Scientist: The target is a four-helix bundle protein from Bacteroidota: MRKEIEKRLIQLSLNINRVCKNLDNSYLTYHITKQIIRSSTSAALNYGEAQAAESKKDFIHKTSIVLKELRETKISLILLEDTIKDSPNHDVKNCQNECDQLVAIFHKTVATARSKS

The starting binder is a nanobody, numbered sequentially rather than by an antibody scheme: EVQLVESGGGLVQAGGSLRLSCAASGFTISNNFNYWYRQAPGKEREWVAAILDGDTTYYADSVKGRFTISRDNSKNTVYLQMNSLKPEDTAVYYCNVLEFRGYGDIRSYWGQGTQVTVSS

Co-folded model of the target and the binder:
Amino acid sequence: MRKEIEKRLIQLSLNINRVCKNLDNSYLTYHITKQIIRSSTSAALNYGEAQAAESKKDFIHKTSIVLKELRETKISLILLEDTIKDSPNHDVKNCQNECDQLVAIFHKTVATARSKS
Amino acid sequence: EVQLVESGGGLVQAGGSLRLSCAASGFTISNNFNYWYRQAPGKEREWVAAILDGDTTYYADSVKGRFTISRDNSKNTVYLQMNSLKPEDTAVYYCNVLEFRGYGDIRSYWGQGTQVTVSS
């Protein structure tokens, strides 16, 4: 179960990397690619740390970082899609959908972790 | 005990329709996240559709406009309406639920799958 969500975060990062590897080297594409790889990778790594959290407060903090990085990844995917709009890519759309779902998961996880704390 | 039981799979001609059902027991599907995945022979399992606790829906690009995910909270059941079926939709379809149990705890449950075969 925890490994399942960790796998989803890792797979999102790998899929984003695959999409970015095949893009051109324009200035805007380069900067979007660098940001999105950083934020998606960071989300996976921070969730790995959250699973080892020793307190509720620590868990909330680390999962809040995951949520932040996923929201940055979401914006970066929107920018990336606009950059390649003349060559629509199903992989970008699939990344957007998965990212949106992971944002929803971590938003609700943080909310339920804070409830009655 | 928690169970997800899929039904509604079968053989259908291209262009046809099927409705898959996923009945949940041991927990309620309301306020949780519900998903459909599929796995074709020799391929990795892929996500198909999601319906979240606010009834927001998401679809894989390959099925958008043809498939509709829904749920009936009174029957504790999630549905996948599949229209305009294509041979490439042939796969085992799996129901998945993420249960948010509170305090940050998430449980993931999977059904056993139901076969969908679309003949050309």

Where do they meet?

Colleague: Mainly along the target helix running from Asn97 to Thr112, and near Met1 and Glu4. Every structure and outcome here is computed, not measured. Each candidate is compared with the baseline, the best design so far.

Scientist: Take Asp105Arg in the binder's CDR3, where the aspartate grazes target Met1. I need something at least as good as the baseline. Does it clear that bar?

Colleague: Yes, it is predicted to surpass it and becomes the baseline. The arginine finds no steady partner, though binder Leu98 now rests against Met1. The contacts leave the gain largely unexplained.

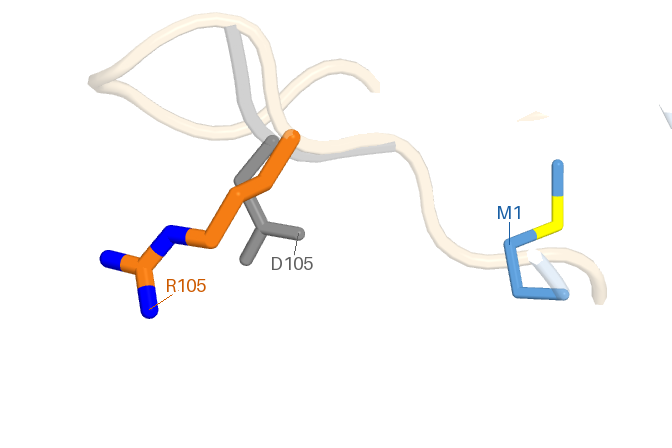
Asp105Arg near target Met1, with the old side chain gray, the new one orange and target residues blue. These views use one predicted model apiece and draw its polar contacts as dashes; only those that persist from model to model count as bonds in the text.

Scientist: In CDR1, Phe33 lies against target Ala104, Ile105 and Lys108. Is Phe33Ile better, worse or the same?

Colleague: Worse, in the prediction. Isoleucine keeps Ala104 and Ile105 but misses Lys108, and other contacts rearrange. The smaller side chain probably cannot span the patch as the ring does.

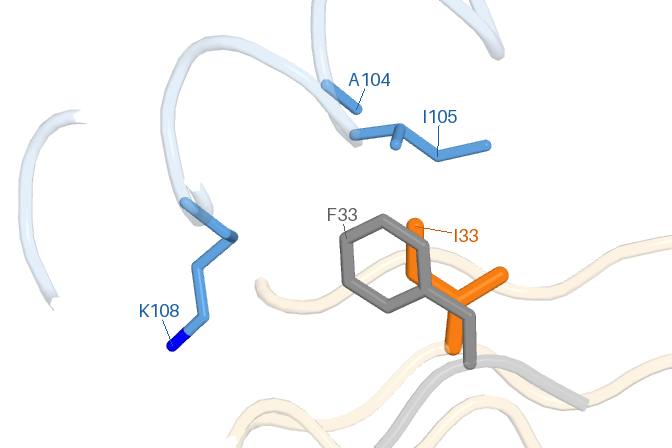
Phe33Ile with target Ala104, Ile105 and Lys108.

Scientist: In CDR3, Leu98 touches target Met1 and Ile105, Tyr103 meets target Lys116, and Gly104's backbone hydrogen-bonds to target Thr112. Is Leu98Gly/Tyr103Ser/Gly104Ile worth pursuing?

Colleague: No, predicted binding is far worse, with no reliable placement on the target. Lost packing or a loop constrained by losing Gly104 could be responsible, but the swaps cannot be separated.

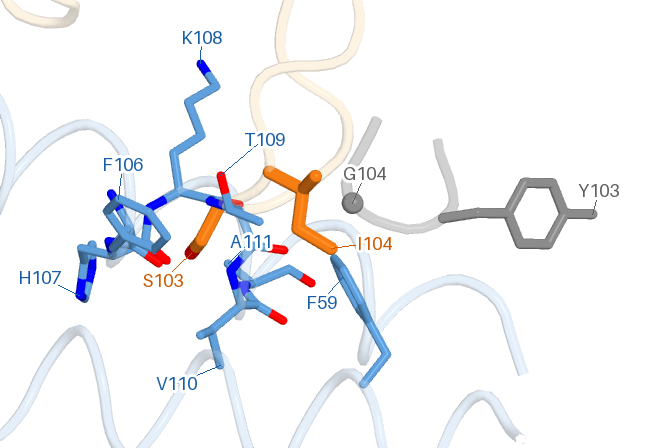
Tyr103Ser and Gly104Ile laid onto the baseline's pose, near target Phe59 and Phe106 through Ala111.

Scientist: The backbone of CDR2's Tyr59 hydrogen-bonds to target Asn97. Does Tyr59Phe improve binding, or is it a liability?

Colleague: Neither; it is predicted to be about neutral, so tyrosine stays. Phenylalanine only brushes Asn97, suggesting that neither the hydroxyl nor that bond contributes much.

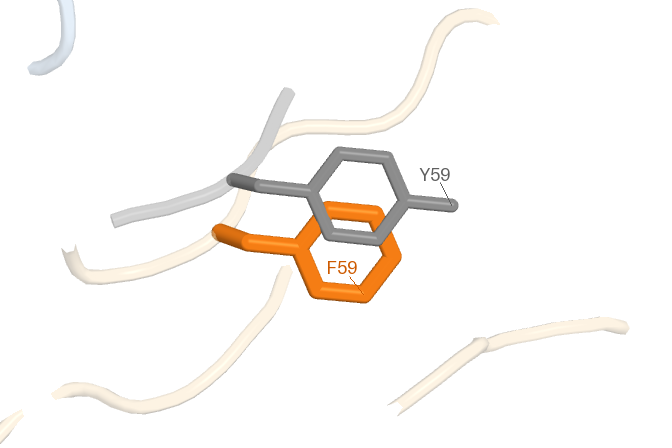
Tyr59Phe, with no target residue close enough to be drawn.

Scientist: Its neighbor Tyr58 leans on target Asp100 and Gln101. Does Tyr58Gln weaken or strengthen binding?

Colleague: It strengthens predicted binding and joins the baseline. Glutamine just grazes Gln101, which binder Tyr35 now packs against, while Tyr59's bond to Asn97 and some packing on Met1 disappear. A smaller polar residue may suit this polar patch, but the contacts offer no clear explanation.

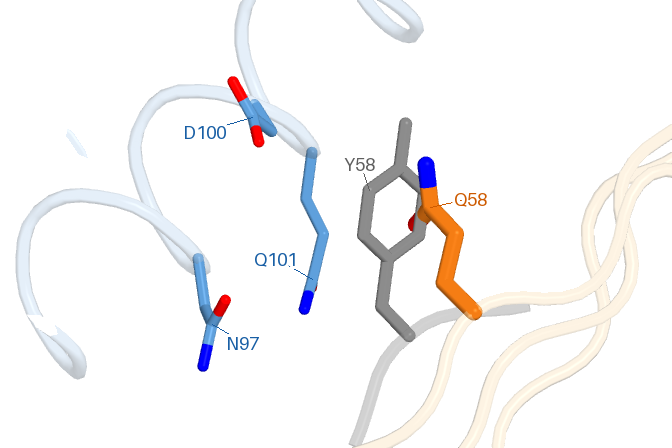
Tyr58Gln with target Asn97, Asp100 and Gln101.

Scientist: Ser108 in CDR3 hydrogen-bonds to target Glu4. Does Ser108Asp give the target a stronger partner?

Colleague: No, a far weaker one is predicted, without a dependable pose. Replacing a hydrogen-bond donor with a negative charge probably repels the glutamate.

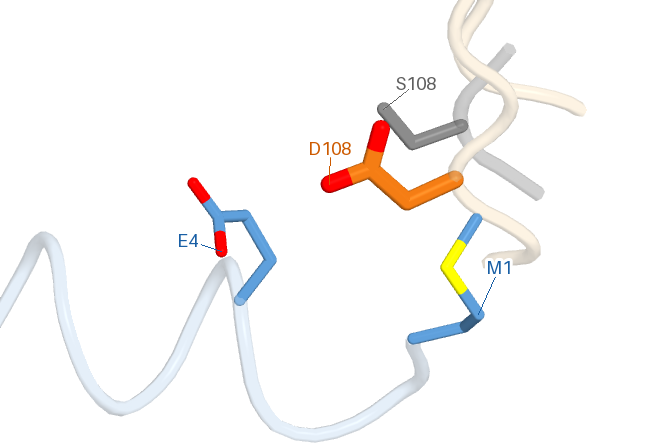
Ser108Asp with target Met1 and Glu4.

Scientist: Back to binder Phe33, on target Ala104, Ile105 and Lys108. Does Phe33Thr at least match the baseline?

Colleague: No, it is predicted to fall far short. Threonine holds no lasting contact and is likely too short and polar to cover this largely nonpolar surface.

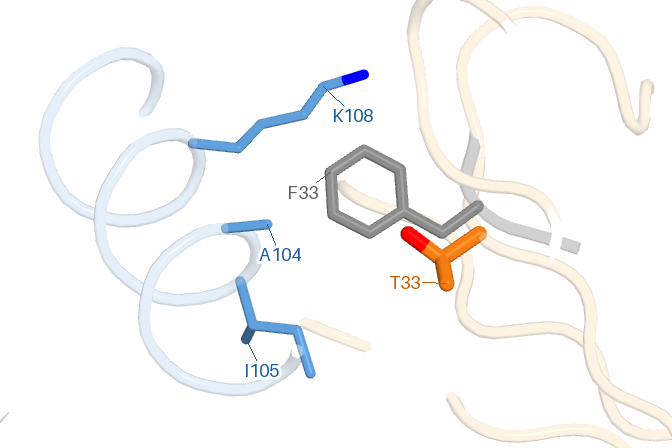
Phe33Thr with target Ala104, Ile105 and Lys108.

Scientist: CDR2's Thr56 has no steady partner, and CDR3's Gly102 skims target Thr112. Binder Tyr103 shares a backbone hydrogen bond with Thr112, and both bonds to and packs against target Ser117. How does Thr56Arg/Gly102Asp/Tyr103Asp compare?

Colleague: About the same in the prediction, so the baseline stands. Arg56 forms a salt bridge with target Asp100, Asp102 meets target Lys116, and Asp103 lightly touches target Lys56, Phe59 and Ala113. However, binder Asp53 loses its salt bridge to target Lys108, and Gly104 its bond to Thr112. Gains and losses may cancel.

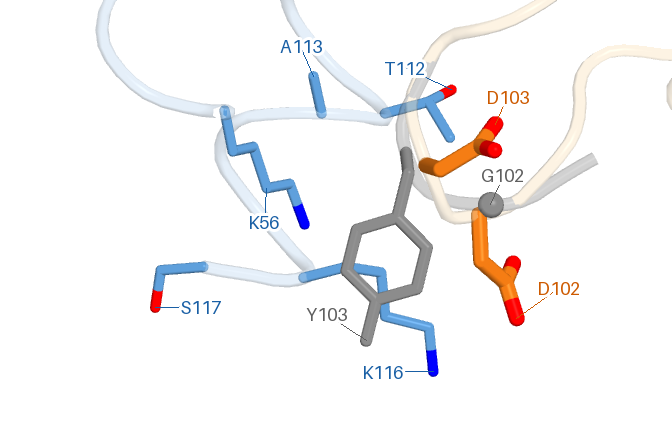
Tyr103Asp and Gly102Asp with target Lys56, Thr112, Ala113, Lys116 and Ser117.

Scientist: Binder Phe33 covers target Ala104, Ile105 and Lys108, Leu98 also touches Ile105, and binder Ser108 bonds to Glu4. Is Phe33Trp/Leu98Gln/Ser108Val worth taking further?

Colleague: No, it is expected to bind far worse. Tryptophan keeps the ring's partners, glutamine hydrogen-bonds to target Arg8 and Gln101, and valine touches Glu4 without bonding. The pose shifts, and binder Phe100 leaves Ile105. Disturbed nonpolar packing may outweigh the new bonds, though no single swap can be blamed.

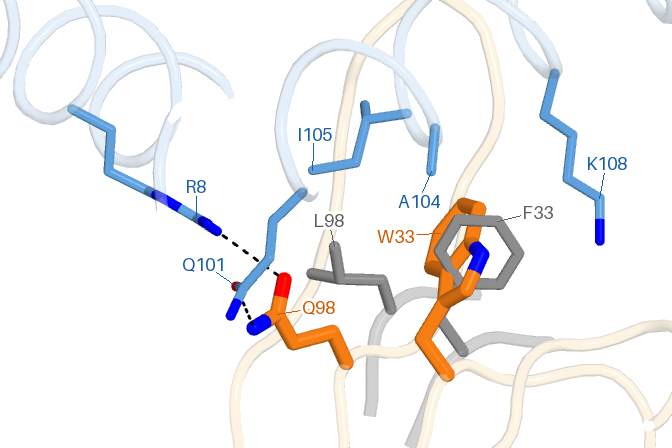
Phe33Trp and Leu98Gln with target Arg8, Gln101, Ala104, Ile105 and Lys108.

Scientist: CDR3's Phe100 sits on target Ile105 and Lys108, while Gly102 skims target Thr112 and Tyr103 engages Thr112 and Ser117. Is Phe100Trp/Gly102Asp/Tyr103Asp an improvement or a liability?

Colleague: A predicted improvement, and all three swaps enter the baseline. Tryptophan keeps the old partners, extends over target Thr109 and Thr112, and hydrogen-bonds to Thr109. The aspartates touch only lightly, binder Gly104 loses its bond to Thr112, and Arg105 settles against target Phe59. The larger ring plausibly helps, but this candidate alone cannot assign credit.

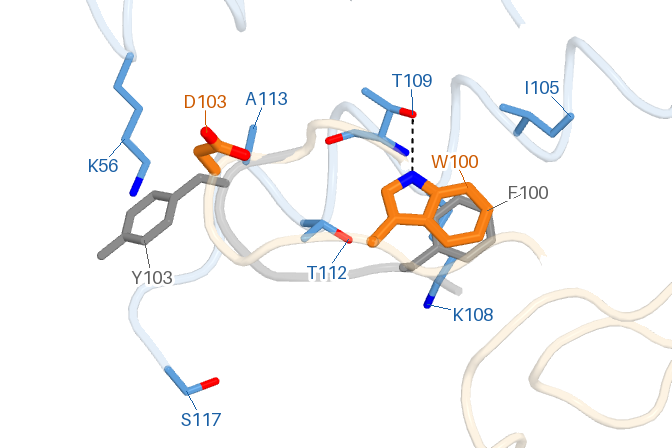
Phe100Trp and Tyr103Asp with target Lys56, Ile105, Lys108, Thr109, Thr112, Ala113 and Ser117.

Scientist: CDR2's Asp53 packs against target Lys108 and forms a salt bridge with it. Binder Asp103 and Gly104 graze target Phe59 and Ala113, with Gly104 also near Thr109 and Thr112. Does Asp53Asn/Asp103Thr/Gly104Arg weaken or strengthen binding?

Colleague: It greatly weakens predicted binding, and no trustworthy pose emerges. Asparagine removes the charge facing the lysine, and arginine may not fit where glycine sat. Either could matter, as could the threonine.

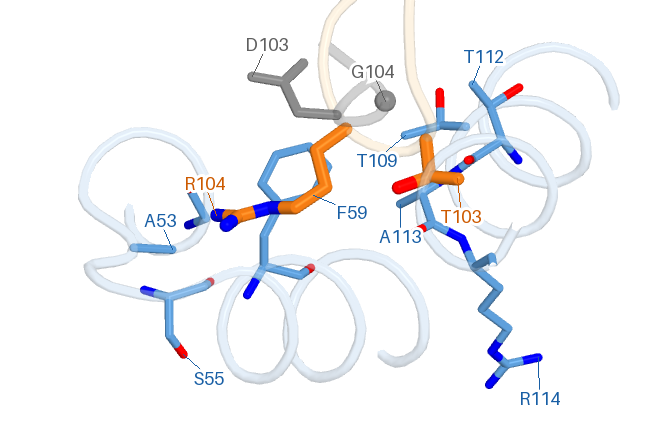
Gly104Arg and Asp103Thr laid onto the baseline's pose, near target Phe59, Thr109, Thr112 and Ala113.

Scientist: Binder Trp100 spans target Ile105, Lys108, Thr109 and Thr112. Does Trp100Phe alone make a stronger partner?

Colleague: No, a weaker one by prediction. Phenylalanine keeps Ile105 and Lys108 but loses both threonines. This isolates the tryptophan's contribution, which probably comes from its wider ring and the NH it offers Thr109.

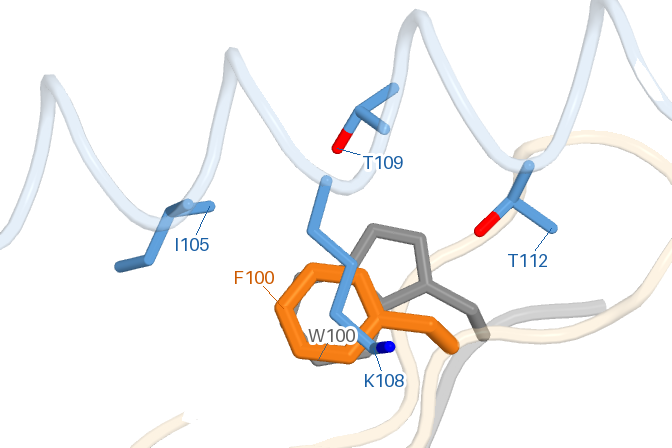
Trp100Phe with target Ile105, Lys108, Thr109 and Thr112.

Scientist: Binder Asp53 pairs with target Lys108. Does Asp53Ser meet the baseline's standard?

Colleague: No, the prediction falls far below it and gives no credible pose. The missing negative charge is a likely cause. Still, Thr56Arg/Gly102Asp/Tyr103Asp loses the salt bridge and holds level, so the bridge may not be the aspartate's only role.

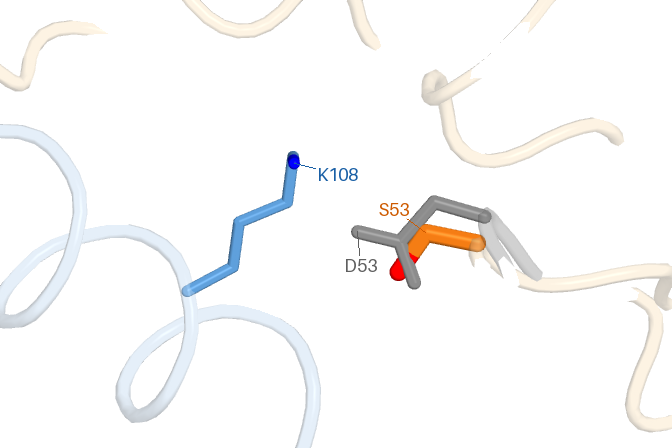
Asp53Ser laid onto the baseline's pose, beside target Lys108.

Scientist: Binder Phe33 rests on target Ala104, Ile105 and Lys108, Asp103 grazes target Phe59 and Ala113, and Ser108 bonds to Glu4. Is Phe33Leu/Asp103Ile/Ser108Arg better, worse or the same?

Colleague: Far worse as modelled, with the binder's position unresolved. Arginine could in principle pair with Glu4, but any such benefit fails to rescue the combination. The lost ring may contribute, though the cause is not isolated.

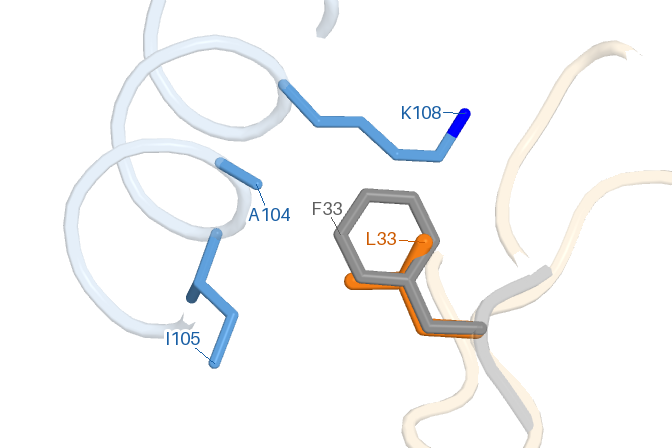
Phe33Leu laid onto the baseline's pose, with target Ala104, Ile105 and Lys108.

Scientist: CDR2's Leu52 brushes target Ala104, while binder Asp103 and Ser108 sit as just described. Is Leu52Val/Asp103Met/Ser108Asp worth pursuing?

Colleague: No, computed binding is far worse. Valine has no steady partner, methionine reaches target Lys56, and the new aspartate presses against the like-charged Glu4. Binder Trp110 loses its hold on Glu4, and Asp53 its packing on target Lys108. Repulsion would fit the result for Ser108Asp alone, though the other swaps may contribute.

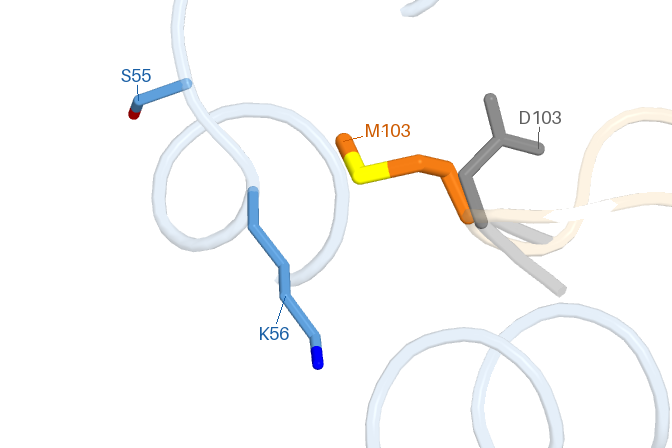
Asp103Met with target Ser55 and Lys56.

Scientist: With binder Phe33 again on target Ala104, Ile105 and Lys108, does Phe33Val help or hurt?

Colleague: It hurts predicted binding. Valine keeps no steady contact. Alongside isoleucine and threonine, this suggests that reach matters here and being nonpolar is not enough.

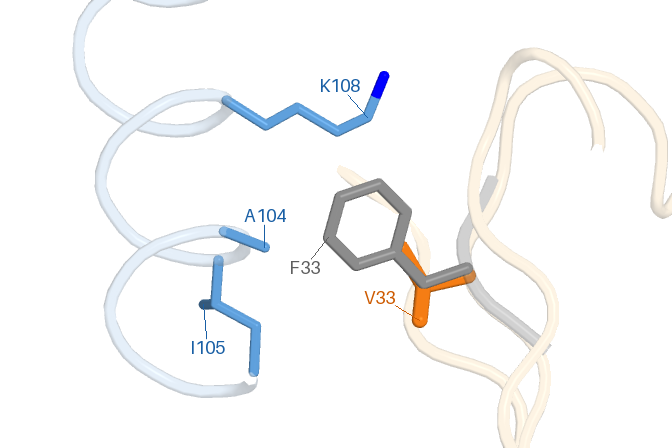
Phe33Val with target Ala104, Ile105 and Lys108.

Scientist: Which design comes out best overall?

Colleague: The one carrying Tyr58Gln/Phe100Trp/Gly102Asp/Tyr103Asp/Asp105Arg. It is predicted to bind far better than the start, with a confidently modelled interface.

Its sequence is: EVQLVESGGGLVQAGGSLRLSCAASGFTISNNFNYWYRQAPGKEREWVAAILDGDTTQYADSVKGRFTISRDNSKNTVYLQMNSLKPEDTAVYYCNVLEWRDDGRIRSYWGQGTQVTVSS

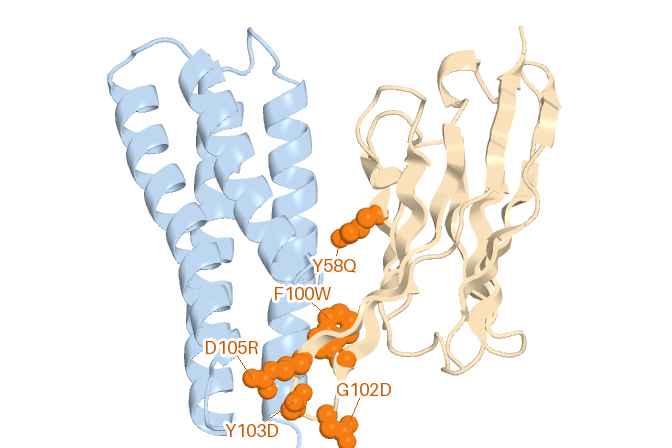
The whole final complex, target pale blue and binder pale orange, with side chains that differ from the start as orange spheres.

Scientist: So what does this target want from a binder?

Colleague: The predictions favor broad aromatic cover of the target helix from Ala104 to Thr112. On the binder, that means phenylalanine at 33 and tryptophan at 100, which also hydrogen-bonds to target Thr109. They favor binder Asp53 facing target Lys108, and neutral hydrogen-bond donors, Ser108 and framework Trp110, facing target Glu4.

Around these, binder Tyr35 and Trp47 rest on target Gln101, and Leu98 on target Ile5 and Ile105. Binder Gln58 and Arg105 are also preferred, for less clear reasons, while Asp102 and Asp103 have no separately established benefit.

The predictions argue against shrinking the rings at binder positions 33 and 100, removing Asp53, or placing a negative charge beside target Glu4. Replacing binder Leu98 or Gly104 also looks risky, although that evidence comes only from combined swaps.